# Designing a minibinder against a Streblomastix strix B30.2/SPRY protein

The target was a B30.2/SPRY domain-containing protein from Streblomastix strix.

Target sequence: MSVAHTHLNPSEEDVLVEGETFTHTRDNYHGCTILFNPLINSGIYRFEVSNEHRFTSIGIADDSLPFGQDEVPSKYGWTNVVEYMNDGGMHHIGNLDGWIKGNDPFNKPGDRVALELDMDSSPRTLTFFVNDVEQKNYLTNIPAAVNFYGYIFDFGASFKVVKFKRLAKITSTHGFLSKKWEWGKEWK

Starting binder sequence: MSEEEFAEIALEFIELIKNAKTEPLAYEAAYLFHVFKNRLKDDGDDDDDEARARAILERLRKK

All structures and binding outcomes described here were computed, and none was measured.

## 1. H34W/I56V

The H34W/I56V variant made a weaker predicted interaction than the starting design, which remained the working design. Binder His34, in helix 2, had rested against target Met85 and Trp99, while binder Ile56, in helix 3, lay against target Tyr29. Tryptophan may have been too bulky at 34, but the variant could not be placed reliably on the target, so its contacts offered no explanation.

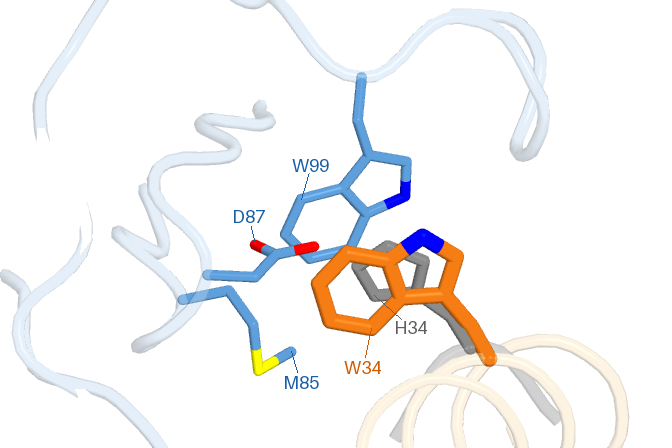
H34W near target Met85, Asp87 and Trp99, with the old side chain gray, the new one orange and target residues blue. Throughout, dashed lines are the polar contacts of just the one model drawn; the text counts only contacts that most of the models share.

## 2. N38K/R39Y

The prediction was that N38K/R39Y weakened binding greatly, and the pair was dropped. In helix 2, binder Asn38 had hydrogen-bonded to target Asp87, and binder Arg39 had formed a salt bridge with target Asp154, despite lying near the target's positive Arg54. No dependable binding geometry emerged. Tyrosine cannot form that salt bridge, and lysine is longer than asparagine, so either replacement could have been responsible.

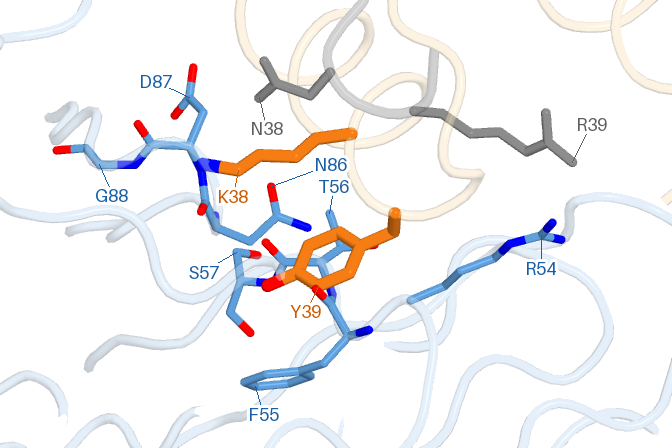
N38K/R39Y overlaid on the earlier design's pose, near target residues including Arg54, Asn86 and Asp87.

## 3. V35T/D42E/I56P

When V35T/D42E/I56P was introduced, predicted binding weakened, and the working design stood. Binder Val35 had nestled against target Thr56, Met85 and Phe153, and binder Asp42 had hydrogen-bonded to target Asn107. The variant's position was uncertain, leaving only chemical inference: threonine brought a hydroxyl to a largely nonpolar patch, and proline, which lacks a backbone amide hydrogen, may have disrupted helix 3.

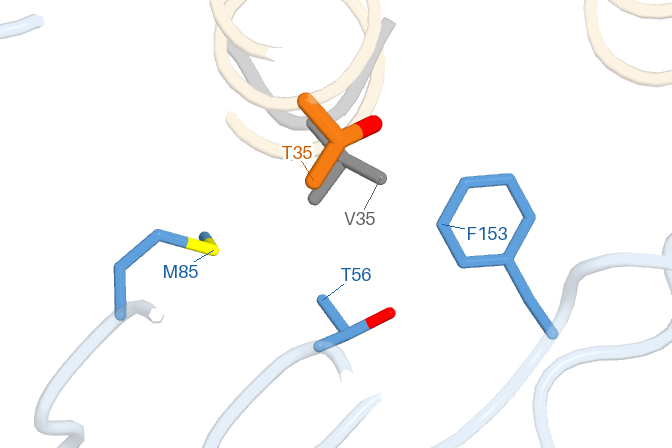
V35T beside target Thr56, Met85 and Phe153.

## 4. E28V/R59I

The E28V/R59I variant lost a great deal of predicted binding strength and was set aside. Binder Glu28, in helix 2, had touched target Val72. Binder Arg59, in helix 3, had leaned on target Tyr29, hydrogen-bonded to its backbone and formed a salt bridge with target Asp70. Isoleucine can make neither polar interaction, a plausible cost, although the variant had no trustworthy placement and Val28 may also have contributed.

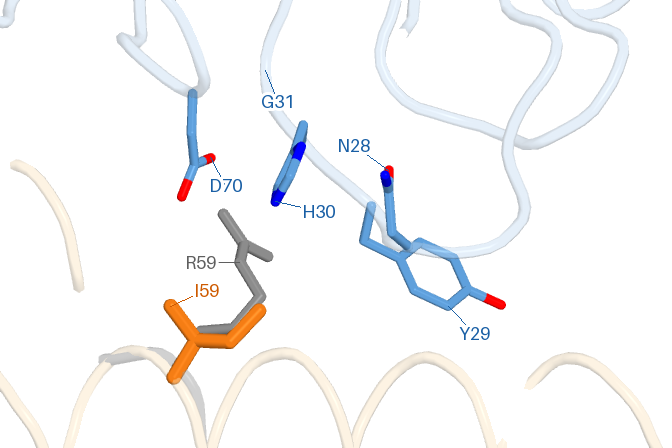
R59I superimposed on the earlier design's pose, near target Asn28, Tyr29, His30 and Asp70.

## 5. Y27N/D42Q

Y27N/D42Q was predicted to strengthen binding greatly, and this variant became the working design. Binder Tyr27, in helix 2, had lain against target Trp78 and Leu96, whereas Asn27 only grazed target Ser74 and Leu96. Further along the helix, Gln42 kept contact with target Asn107 but hydrogen-bonded to target Asn86 instead. Binder Asn38 also switched its hydrogen bond to Asn86, from target Asp87.

Removing a negative charge near Asp87 may have helped, or the smaller residue at 27 may have let the helix settle better. The two effects could not be separated.

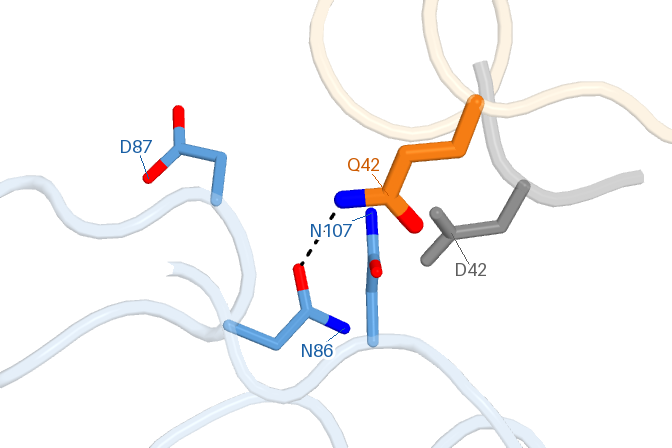
D42Q beside target Asn86, Asp87 and Asn107.

## 6. N27Y/L32E/R59H

Introducing N27Y/L32E/R59H sharply weakened predicted binding, so the working design was kept. Binder Tyr27 regained its contacts with target Trp78 and Leu96. Binder Leu32, in helix 2, had sat against target Val72 and Phe153, but Glu32 only brushed target Val72 and Tyr151. At binder position 59, histidine exchanged the salt bridge with target Asp70 for a hydrogen bond. A charge beside a nonpolar surface, the lost ion pair and the restored tyrosine were all possible costs.

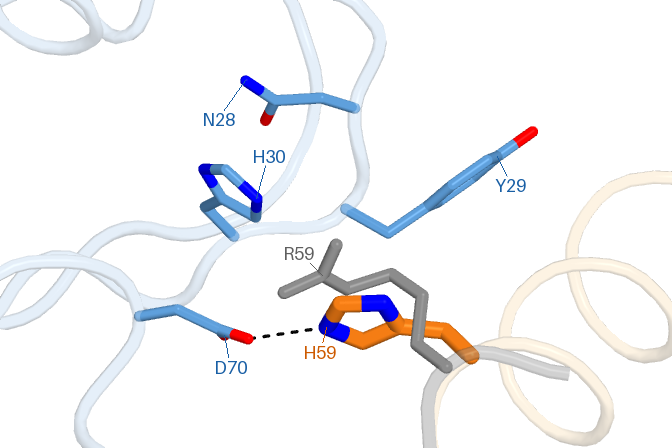
R59H near target Asn28, Tyr29, His30 and Asp70.

## 7. Y31L/R59N

The predicted interaction of the Y31L/R59N variant was weaker than that of the working design, and it went no further. Binder Tyr31, in helix 2, had contacted target Val72, Pro73, Trp78, Glu83, Met85, Trp99 and Tyr151, with a hydrogen bond to Glu83. Leu31 reached only Trp99. Binder Asn59 hydrogen-bonded to target Asp70 but lost arginine's salt bridge and its contact with target His30. With both sites changed, the number of neighbors lost could not show which replacement mattered.

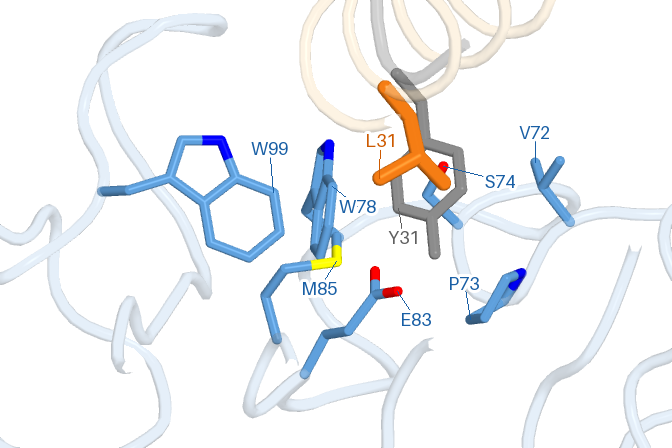
Y31L among target residues including Val72, Trp78, Glu83 and Trp99.

## 8. H34Y/R52M

H34Y/R52M was expected to strengthen binding, and both replacements entered the working design. Binder Tyr34 preserved histidine's contacts with target Met85 and Trp99 and added a hydrogen bond to target Asp87. Unlike the tryptophan tried earlier, it offered a hydroxyl at the tip of its ring.

In helix 3, binder Arg52 had paired with target Asp154 but lay near the like charge of target Arg54. Met52 gave up both interactions, stayed against target Tyr29 and reached target Phe153. A flexible nonpolar chain plausibly suited those aromatic rings, though neither replacement was tested alone.

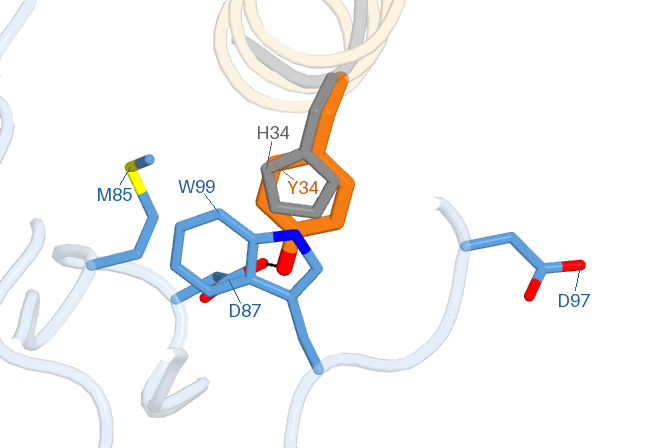
H34Y near target Met85, Asp87, Asp97 and Trp99.

## 9. Y31H/M52I

With Y31H/M52I, predicted binding was essentially unchanged, and the working design stayed. Binder His31 still touched target Val72, Pro73 and Trp78 and hydrogen-bonded to target Glu83 and Ser74, but no longer reached target Met85, Trp99 or Tyr151. Binder Ile52 retained target Tyr29 and lost target Phe153. Both sites apparently accepted a side chain with less reach.

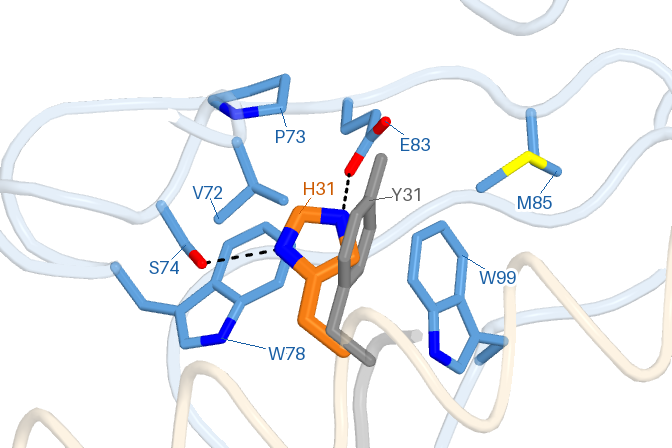
Y31H near target residues including Ser74, Trp78 and Glu83.

## 10. Y31V/L32F

The Y31V/L32F variant roughly matched the predicted strength of the working design and was not adopted. Of tyrosine's many neighbors, binder Val31 kept only target Trp78. Binder Phe32 maintained leucine's contact with target Val72 and extended to target Phe153. The larger ring may have compensated, or Tyr31 may have contributed less than its contacts suggested.

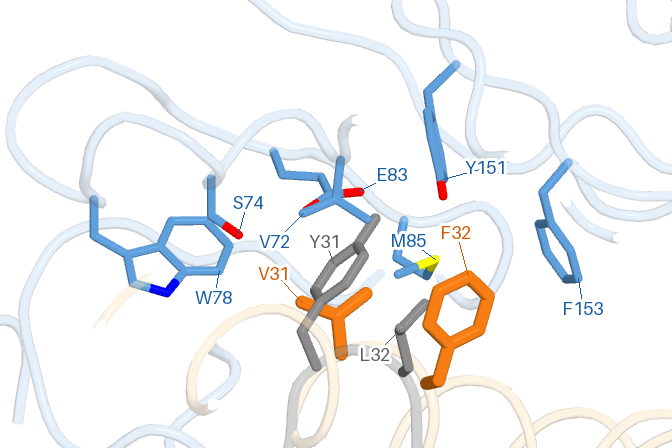
Y31V/L32F near target residues including Val72, Trp78 and Phe153.

## 11. V35A/K63E

The prediction for V35A/K63E was weaker binding, and it was discarded. Binder Ala35 still touched target Phe153, as valine had, but offered less nonpolar surface. At the binder's C-terminus, Lys63 had been only in marginal contact with target Asp70, and Glu63 put a like charge near it. Looser packing, repulsion or both could have explained the loss.

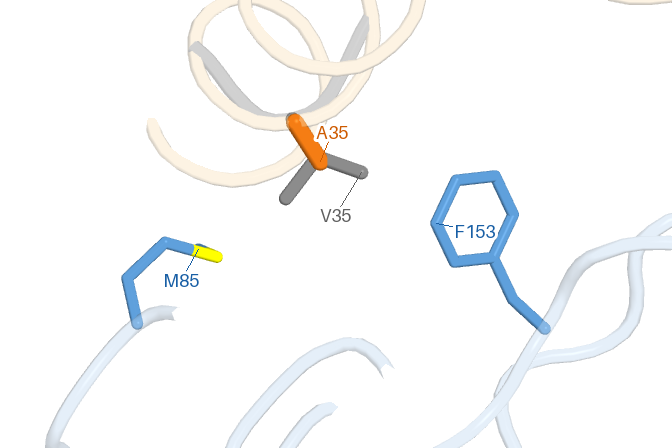
V35A beside target Met85 and Phe153.

## 12. D43Y/A51R/I56V

When D43Y/A51R/I56V was introduced, predicted binding improved, and the variant became the working design. In helix 2, binder Tyr43 lay against target Arg54, replacing aspartate's salt bridge with the kind of contact aromatic rings often make with arginine. In helix 3, binder Ala51 had scarcely reached target Tyr29. Arg51 hydrogen-bonded to that residue and to the backbone of target Asp27, while forming a salt bridge with the Asp27 side chain.

Binder position 56 made no consistent target contact before or after. The gain therefore probably arose at 43 or 51, though no replacement was isolated.

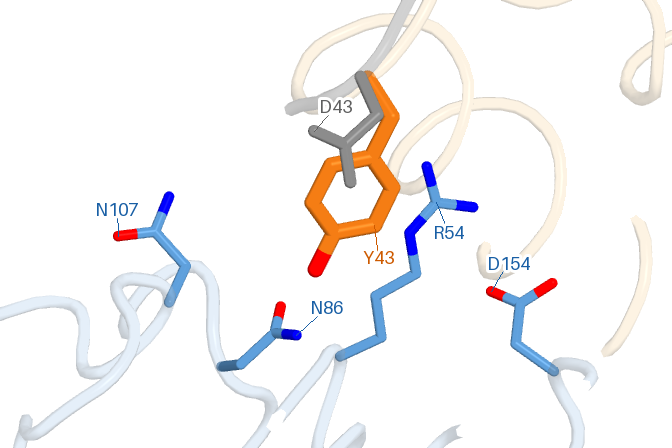
D43Y near target Arg54, Asn86, Asn107 and Asp154.

## 13. Y31G/R39K

The Y31G/R39K variant held about the same predicted strength, leaving the working design in place. Binder Lys39 preserved the salt bridge with target Asp154. Binder Gly31, with no side chain, only skimmed target Ser74 and Trp78. New interactions, including a salt bridge between binder Glu28 and target Lys75, may have offset the loss. Even so, Tyr31 appeared dispensable, which pointed to R59N as the likelier cost in variant 7.

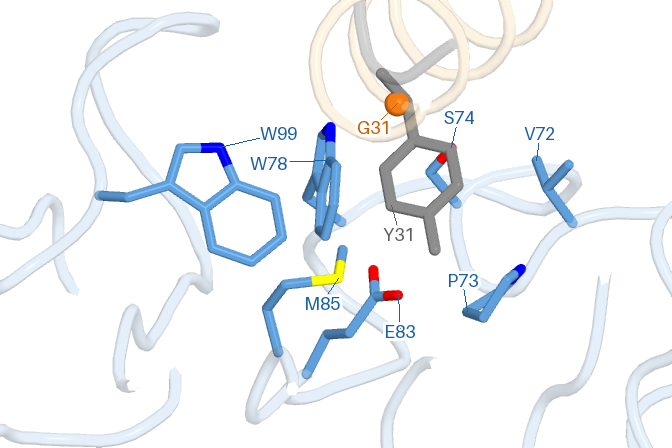
Y31G among target residues including Ser74, Trp78 and Glu83.

## 14. Q42L/R51H

Q42L/R51H was predicted to leave binding about the same and was not carried forward. Binder Leu42 stayed against target Asn107 but lost the hydrogen bond to target Asn86. Binder His51 rested against target Asp27 and Tyr29 without arginine's salt bridge or hydrogen bonds. Those polar interactions thus seemed nonessential, perhaps because close packing could stand in for them.

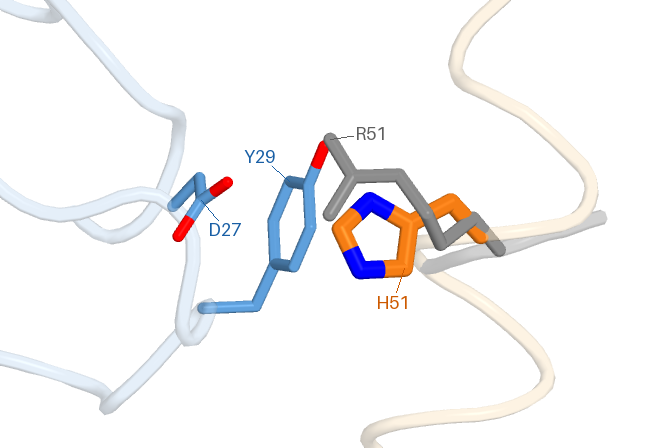
R51H beside target Asp27 and Tyr29.

## 15. E28R/N38S

Introducing E28R/N38S weakened predicted binding, and the working design was retained. Binder Arg28 gained a salt bridge with target Asp70 but gave up glutamate's contact with target Val72. Binder Ser38 hydrogen-bonded to target Asp87 in place of asparagine's bond to target Asn86. Arg28 may have competed with binder Arg59 for Asp70, or serine may have fitted less well. In either case, a new salt bridge did not guarantee a gain.

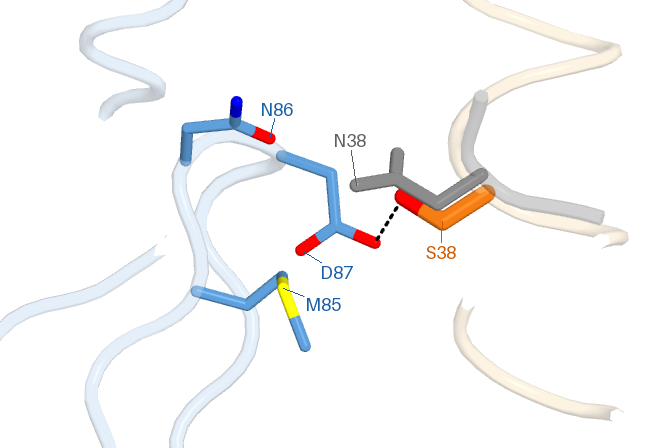
N38S beside target Met85, Asn86 and Asp87.

## The resulting design and the target's preferences

The best design was variant 12, which carried Y27N/H34Y/D42Q/D43Y/A51R/R52M/I56V. Its interface was modelled with confidence, and its predicted binding was far stronger than that of the start.

Final binder sequence: MSEEEFAEIALEFIELIKNAKTEPLANEAAYLFYVFKNRLKQYGDDDDDERMARAVLERLRKK

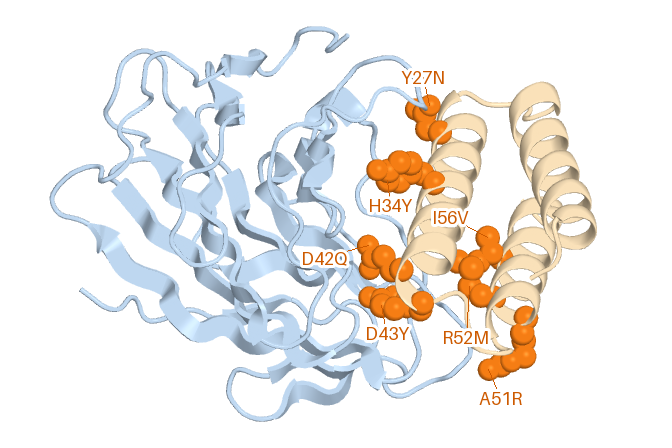
The whole final complex, with the target pale blue, the binder pale orange and side chains that differ from the start shown as orange spheres.

Because replacements always came in groups, preferences at single positions remained inferences. Along binder helix 2, the predictions favored nonpolar residues at 32 and 35, facing target Val72 and Phe153, and tyrosine at 34, against target Met85, Trp99 and Asp87. They also favored Asn27, Glu28, Asn38 near target Asn86, a positive residue at 39 for target Asp154, an uncharged residue at 42, and Tyr43 against target Arg54. Position 31, for all its contacts, tolerated histidine, valine and even glycine.

On binder helix 3, the predictions favored arginine or histidine at 51 beside target Asp27, a nonpolar residue at 52 against target Tyr29, and arginine at 59 for target Asp70. Every variant that replaced Glu28, Val35, Asn38 or Arg59 fared worse. The predictions also argued, more tentatively, for avoiding tryptophan at 34, tyrosine at 39, proline within helix 3, and negative charge at 32 or 63.